Biochemist: Charged side chains are content in water, so a surface rich in lysine and glutamate, with little exposed grease, offers a binder few easy handholds. That is the problem at this site on a bacterial toxin, and our binder is a nanobody, numbered sequentially along its chain.

The target is: MIVWDEKKNIKLKLERNISFETVSDIILNKQYLDILDNPSRADQNLFVIEVNKYIYAVPFIIDKESNIVLKTIFPSRKLNKKYGGKND

The starting design is: QVQLVESGGGLVQAGGSLRLSCAASGRGFRVLVMGWFRQAPGKERDIVAAISLSSGSTYYADSVKGRFTISRDNAKNTVYLQMNSLKPEDTAVYYCNANVRPLRTGNEGISWGQGTQVTVSS

Predicted starting complex, target first:
Amino acid sequence: MIVWDEKKNIKLKLERNISFETVSDIILNKQYLDILDNPSRADQNLFVIEVNKYIYAVPFIIDKESNIVLKTIFPSRKLNKKYGGKND
Amino acid sequence: QVQLVESGGGLVQAGGSLRLSCAASGRGFRVLVMGWFRQAPGKERDIVAAISLSSGSTYYADSVKGRFTISRDNAKNTVYLQMNSLKPEDTAVYYCNANVRPLRTGNEGISWGQGTQVTVSS
Repeated sequence: MIVWDEKKNIKLKLERNISFETVSDIILNKQYLDILDNPSRADQNLFVIEVNKYIYAVPFIIDKESNIVLKTIFPSRKLNKKYGGKND
Repeated sequence: QVQLVESGGGLVQAGGSLRLSCAASGRGFRVLVMGWFRQAPGKERDIVAAISLSSGSTYYADSVKGRFTISRDNAKNTVYLQMNSLKPEDTAVYYCNANVRPLRTGNEGISWGQGTQVTVSS
């Protein structure tokens, strides 16, 4: 399963107009661009996703029950350069 | 489209209370989350509290936990911020905002109110 902290989700919706529900749909449909190691957190990996022509990093862990636990969603200038969000 | 109307700001002495209200109006959208941000002079606008209109889950900034309470009235698409034990540091312009989803096709969006001044004197 894909799970998250709903308090964090509420904050993301108001601050960044993005949600864990949107990210979950992308992950379940295998529409993510990549999965990377997190250089800052050895216990976490990152999904690389595109939403509204921007590239976001989504830190996550796998828990003991094999759930994907989403931690946050943030835009990354470096990932946008590498994966090239398209501007129409 | 969606319009947010804040009320309830004003001048109050330290230790006092105020209650802010924010009503969302308009047609063609569903309000998903509403919240309050504040901006003091020379500072950035920061989140204070938020509530999901669907689940009732809440978020509070650490600086206001235990003093502020956000609540909702879904029938009126309205949220309230009860501010107790006010401190001079709470002085700011308070902005209501909302995450909304169009009922027809279209992207979710964020809408902002015009802001209401809260001033806490010592």

Structural biologist: Every structure and outcome here is computed; none is measured. The starting design, our first running best, has no reliably predicted placement on the toxin, so we cannot say what its residues touch.

Biochemist: If we make G35L in CDR1, do we lose predicted affinity?

Structural biologist: Yes, it falls. The placement stays uncertain, so no contact explains why.

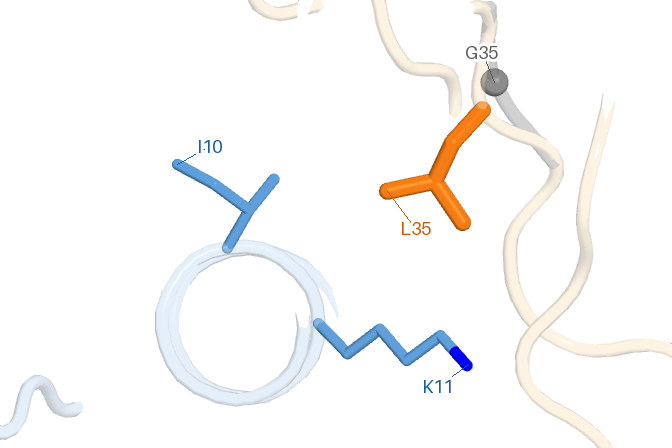
G35L near target Ile10 and Lys11, with the binders superposed, the old side chain gray, the new one orange and target residues blue. Here and below, any dashes link polar atoms that lie close in one sampled model; a bond that most other predictions lack is treated as absent in the text.

Biochemist: Could S57F in CDR2, with N107Q in CDR3, give a tighter hold?

Structural biologist: No, the predicted hold stays similar, and the docking is still unresolved. We keep the start.

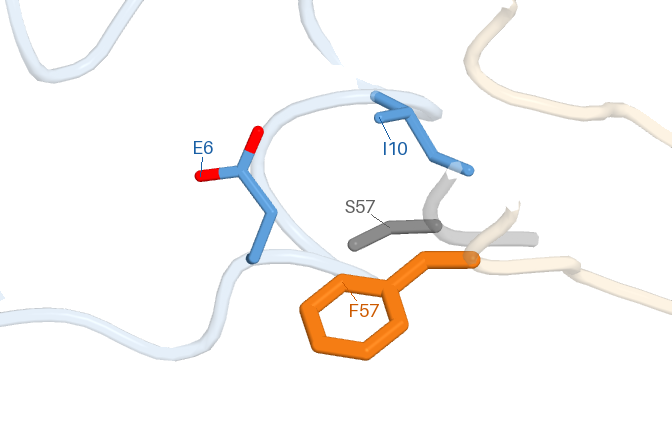
S57F beside target Glu6 and Ile10.

Biochemist: Might G35Y with N97Y, in CDR3, be expected to bind more poorly?

Structural biologist: Yes, poorer binding is expected. Both add aromatic bulk, but without a trustworthy complex I cannot blame either.

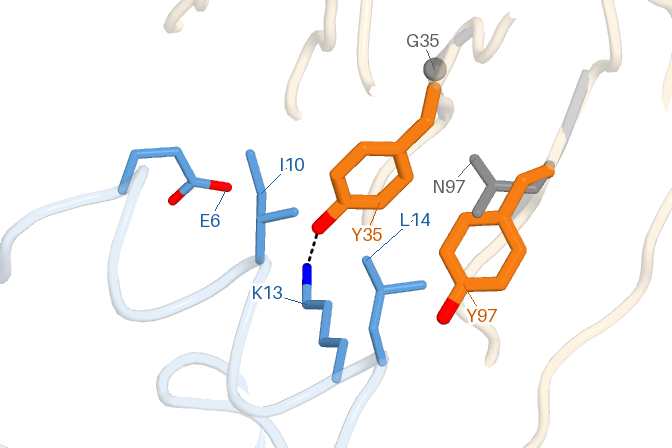
G35Y and N97Y, superposed on the old binder, near target Ile10, Lys13 and Leu14.

Biochemist: Do we lose affinity with I51V in CDR2, plus N99D and G109K in CDR3?

Structural biologist: Yes, predicted affinity drops. This variant also fails to settle, leaving the cause open.

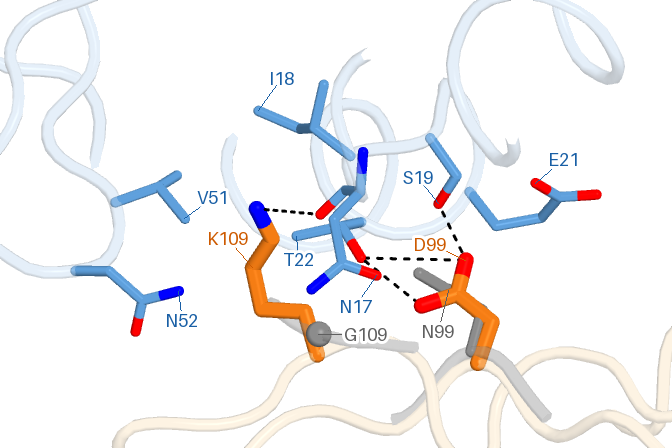
N99D and G109K, superposed on the old binder, near target Asn17, Ile18 and Ser19.

Biochemist: Could E108T, in CDR3, tighten the hold?

Structural biologist: Yes, a far tighter hold is predicted, and this becomes the running best. The binder now has a defined position, against the target's helix around Ile10 and Leu14 and the loop that follows. Thr108 hydrogen-bonds to target Asn17 through both backbone and side chain. A short, neutral hydroxyl side chain probably suits that amide better than a long, flexible carboxylate that is costly to strip of water.

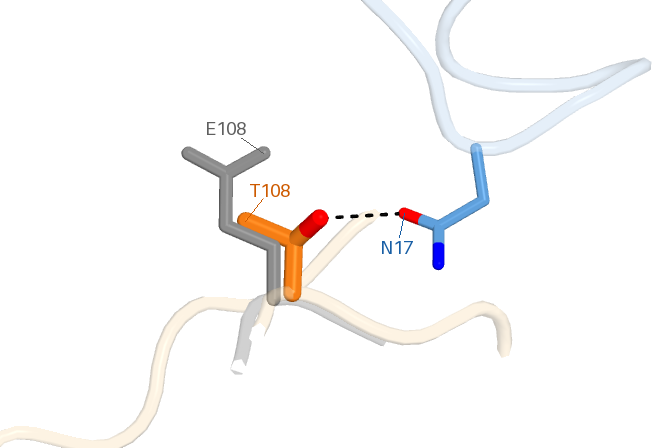
E108T beside target Asn17.

Biochemist: In that complex, Gly35 grazes target Leu14, Asn97 lies against Leu14 and hydrogen-bonds to its backbone, and Asn107 hydrogen-bonds to target Asn52. Might G35N, N97R and N107Y together weaken binding?

Structural biologist: Yes, far poorer binding is expected, and the defined placement disappears. Crowding around Leu14 is plausible, though the substitutions cannot be separated.

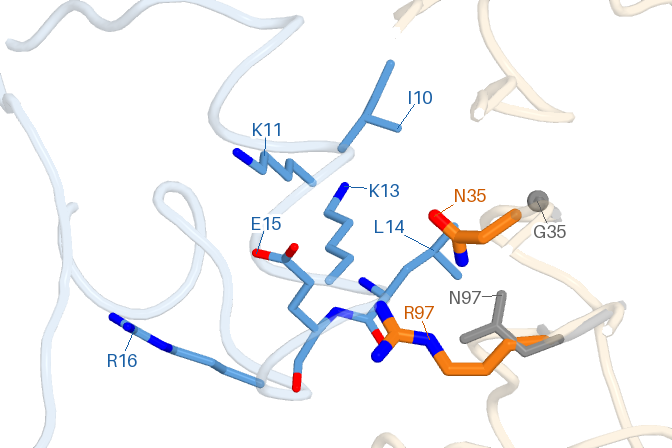
N97R and G35N, overlaid on the earlier complex, near target Lys13, Leu14 and Glu15.

Biochemist: Val33 in CDR1 rests against target Lys13 and Leu14. If we make V33S, do we lose affinity?

Structural biologist: Yes, the predicted loss is large. Ser33 still meets Leu14 but not Lys13, and binder Asn99 loses its hydrogen bond to the Lys13 backbone. Valine's methyl groups likely cover the leucine and the lysine's hydrocarbon stem in a way that small, polar serine cannot.

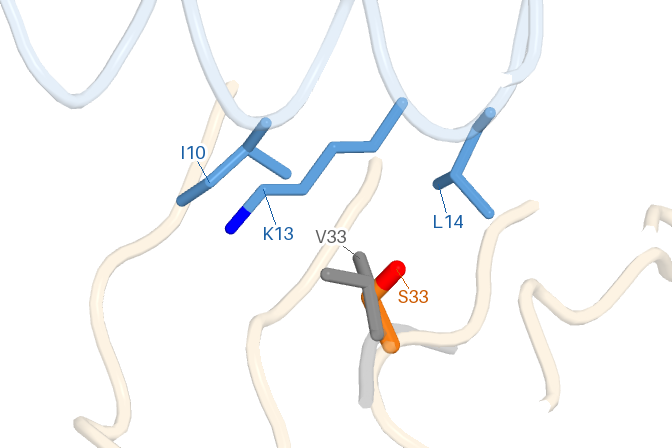
V33S with target Ile10, Lys13 and Leu14.

Biochemist: Ala98 only brushes target Leu14, and Asn107 has its bond to target Asn52. Could A98V with N107L give a tighter hold?

Structural biologist: No, the modelled hold is similar, so the running best stands. Val98 remains marginal, while Leu107 leans on Asn52 without a hydrogen bond. That bond appears dispensable.

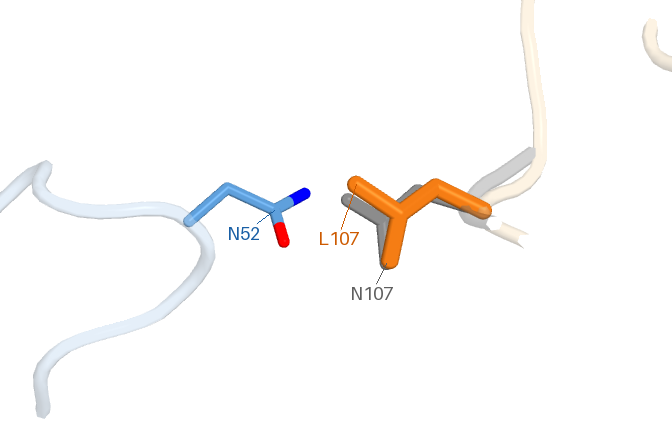
N107L beside target Asn52.

Biochemist: The binder's Ser52, in CDR2, sits against target Ile10. Might S52H be expected to bind more poorly?

Structural biologist: Yes, it is predicted to be weaker. His52 still meets Ile10, so the contacts do not explain the loss. Perhaps the larger polar ring fits awkwardly there.

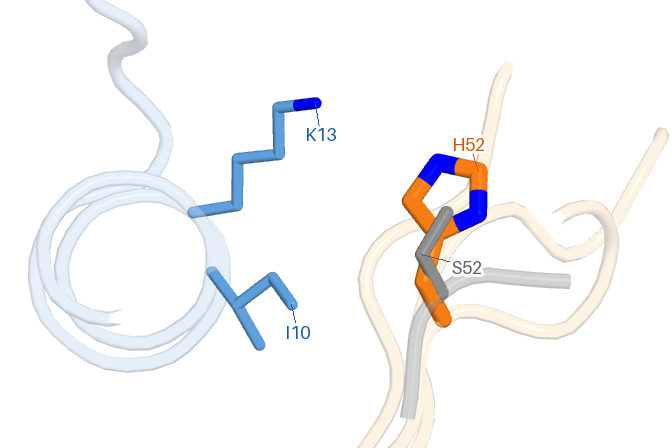
S52H with target Ile10 and Lys13.

Biochemist: Ile110 in CDR3 covers target Leu14 and Asn17, while Gly35 and Asn97 also border Leu14. Do G35L, N97G and I110E together cost affinity?

Structural biologist: Yes, predicted affinity falls sharply, and no dependable docking remains. The variant removes Asn97's amide, adds bulk at 35 and puts a charge where a hydrophobic side chain met the leucine. Any of these could be responsible.

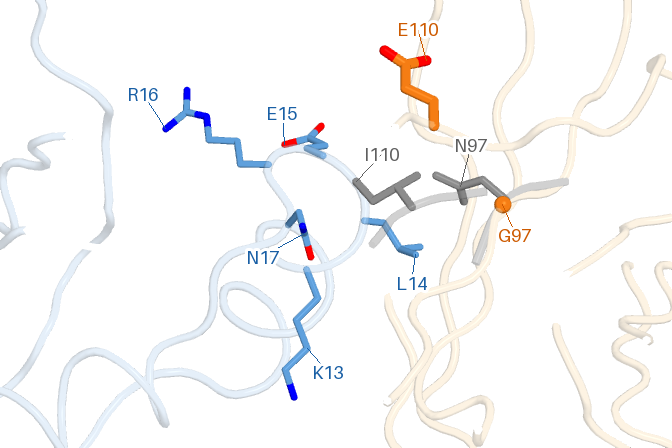
I110E and N97G, overlaid on the earlier complex, near target Leu14, Arg16 and Asn17.

Biochemist: The backbone of Thr58 in CDR2 hydrogen-bonds to target Lys7. Could T58V tighten the hold?

Structural biologist: No, the predicted hold is much the same, and we keep threonine. Val58 just skims Lys7 and Ile10, with the bond gone. That suggests this bond contributes little.

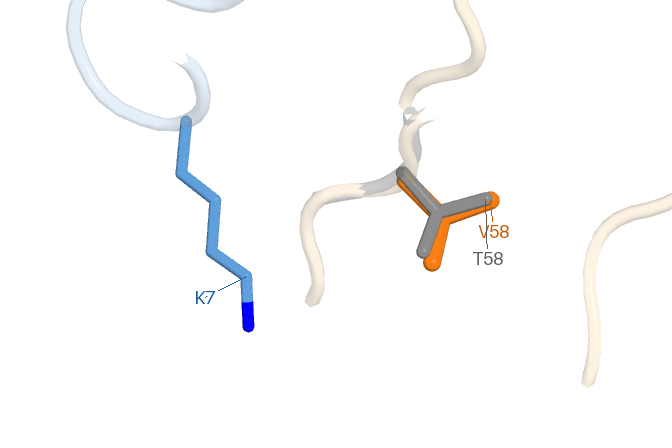
T58V beside target Lys7.

Biochemist: Asn99 lies along target Lys13 and hydrogen-bonds to its backbone and to Asn17; Ile110 covers Leu14 and Asn17. Might N99T with I110V bind more poorly?

Structural biologist: Yes, much poorer binding is expected, with no clear placement left. Both changes look conservative, but each reduces a side chain's reach, so together they may leave the end of the helix poorly covered.

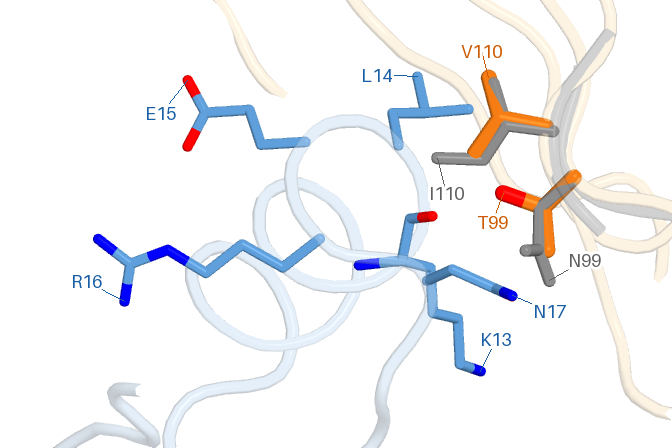
I110V and N99T, overlaid on the earlier complex, near target Lys13, Leu14 and Asn17.

Biochemist: If we make N107R and I110F, replacing the partner of target Asn52 and the isoleucine over Leu14 and Asn17, do we lose affinity?

Structural biologist: Yes, heavily, by prediction. Arg107 hardly reaches Asn52. Phe110 spreads across target Leu14, Glu15, Arg16 and Asn17, and binder Ile47 gains contact with Glu15, yet Asn97 loses its bond to the Leu14 backbone. The ring may disturb the close fit there, though arginine could share the blame. More contact need not mean better contact.

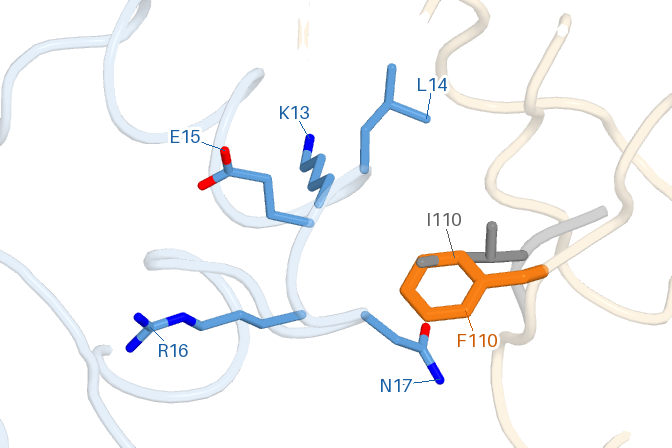
I110F with target Leu14, Glu15, Arg16 and Asn17.

Biochemist: Gly35 and Ala98 lightly touch target Leu14, and Asn107 bonds to target Asn52. Could G35R, A98V and N107T give a tighter hold?

Structural biologist: No, the modelled hold is far looser, and the placement becomes unreliable. A98V was tolerated earlier alongside another change at 107, so I suspect Arg35, a long, charged side chain where there was none. It is not tested alone, however.

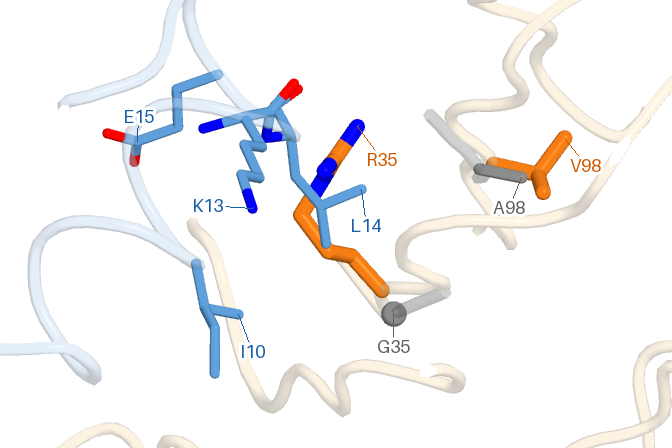
G35R and A98V, overlaid on the earlier complex, near target Ile10, Lys13 and Leu14.

Biochemist: Ser57 grazes target Glu6 and Ile10, while Asn97 bonds to the Leu14 backbone and Ala98 brushes that residue. Might S57R, N97M and A98I weaken binding?

Structural biologist: Yes, far weaker binding is expected, and the complex is no longer well defined. Methionine's side chain cannot donate the hydrogen bond that asparagine made, which may matter, but the other substitutions also add bulk.

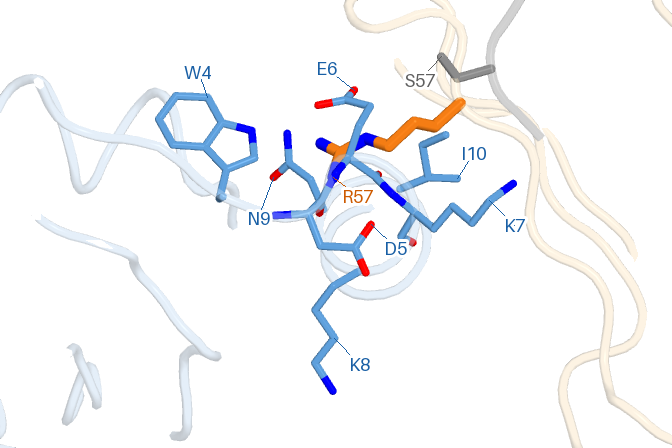
S57R, overlaid on the earlier complex, near target Glu6, Lys7 and Ile10.

Biochemist: Binder Ser52 meets target Ile10, Ser57 skims Glu6 and Ile10, and Ile110 covers Leu14 and Asn17. Do we lose affinity with S52Q, S57F and I110F?

Structural biologist: Yes, the predicted drop is large, and the docking turns uncertain. Enlarging 52 and placing phenylalanine at 110 have each featured in weaker variants already, so poor fit is plausible, without singling out a culprit.

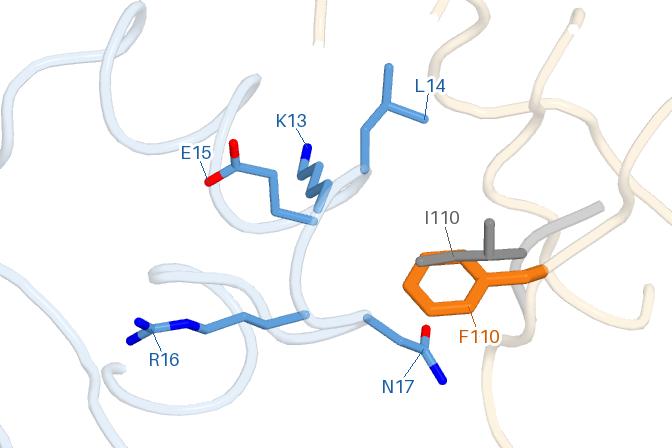
I110F with target Leu14, Arg16 and Asn17.

Biochemist: Could S57T and G109R tighten the hold? Ser57 has only that light touch on target Glu6 and Ile10, and Gly109 scarcely meets Asn17.

Structural biologist: Yes, a tighter hold is predicted, making this the running best. Thr57 settles against Glu6 and Lys7, while Arg109 stays at the fringe of Asn17. Target Ile10 loses binder Ser52 but gains Val33, Ala50 and Tyr59. Threonine's extra methyl may help seat CDR2 and give Ile10 more hydrophobic surroundings, although the two substitutions share the credit.

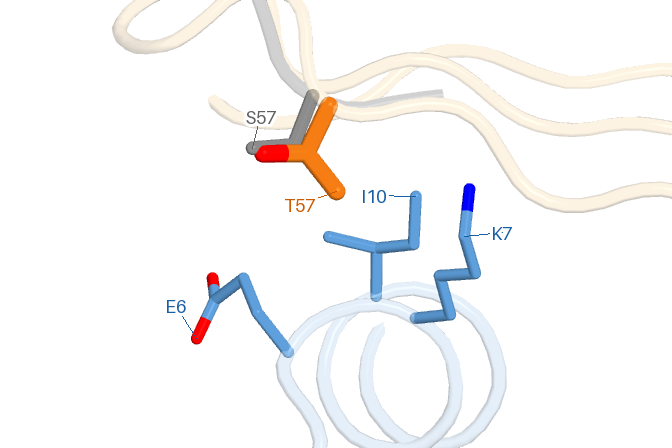
S57T with target Glu6, Lys7 and Ile10.

Biochemist: Asn99 lies along target Lys13, bonding to its backbone and to Asn17. Pro102 has no persistent target contact, and Arg109 brushes Asn17. Might N99Y, P102N and R109F be expected to bind more poorly?

Structural biologist: No; the prediction is better binding, and all three carry forward. Tyr99 gives up the hydrogen bonds and lies against Lys13 and Asn17. Asn102 makes no lasting contact, and Phe109 remains peripheral. A broad ring over the lysine's stem could repay the lost bonds, as the smaller threonine perhaps could not, but tyrosine's contribution is not isolated.

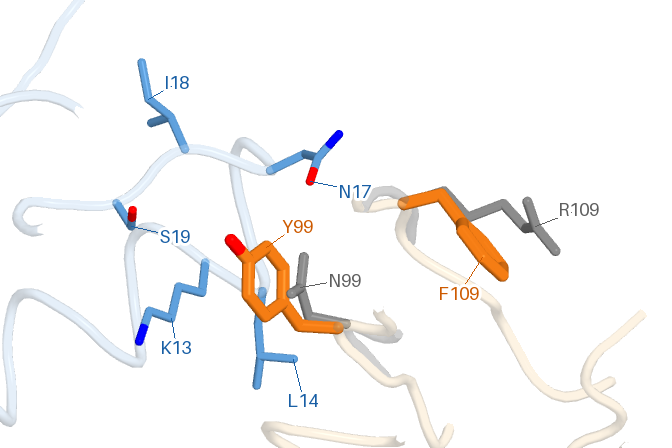
N99Y and R109F with target Lys13, Leu14 and Asn17.

Biochemist: Which design is best overall?

Structural biologist: That last variant, predicted to bind far better than the start, and with a confidently modelled interface. Relative to the start, it carries S57T, N99Y, P102N, E108T and G109F.

Its sequence is: QVQLVESGGGLVQAGGSLRLSCAASGRGFRVLVMGWFRQAPGKERDIVAAISLSSGTTYYADSVKGRFTISRDNAKNTVYLQMNSLKPEDTAVYYCNAYVRNLRTGNTFISWGQGTQVTVSS

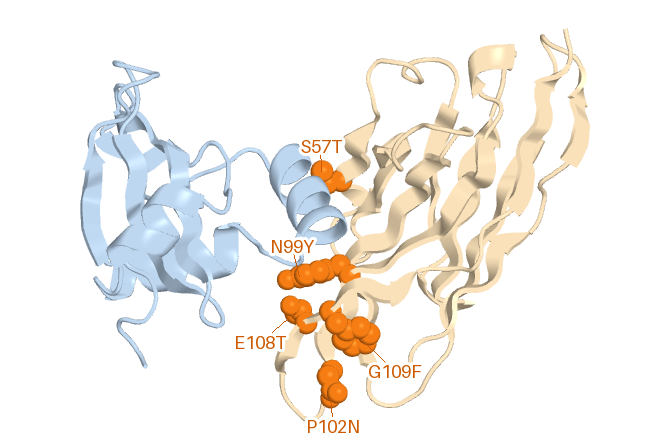
The whole final complex, with the target pale blue, the binder pale orange and side chains that differ from the start as orange spheres.

Biochemist: So what does this target want from a binder?

Structural biologist: The predictions favor close hydrophobic cover for its Ile10 and Leu14, edged with neutral hydrogen-bonding groups. On the binder, Val33 spans both, Ala50 and Tyr59 meet Ile10, and Ile110 covers Leu14, Arg16 and Asn17. The framework helps too, with Phe37 against Leu14 and Glu15, and Ile47 against Lys11.

The clearest polar preference is threonine at 108, bonding to target Asn17. Asparagine at 97, bonding to the Leu14 backbone, also looks worth keeping. Threonine at 57, by Glu6 and Lys7, and tyrosine at 99, over Lys13 and Asn17, belong to favored combinations. Positions 58, 98 and 107 tolerate some hydrophobic swaps, and 109 seems permissive.

The predictions argue against serine at 33, glutamate at 108, and larger side chains at 35 or 52. Every variant replacing Asn97 or Ile110 also fares worse, though always with other changes present. Around Leu14, the models favor a snug fit over added bulk or charge.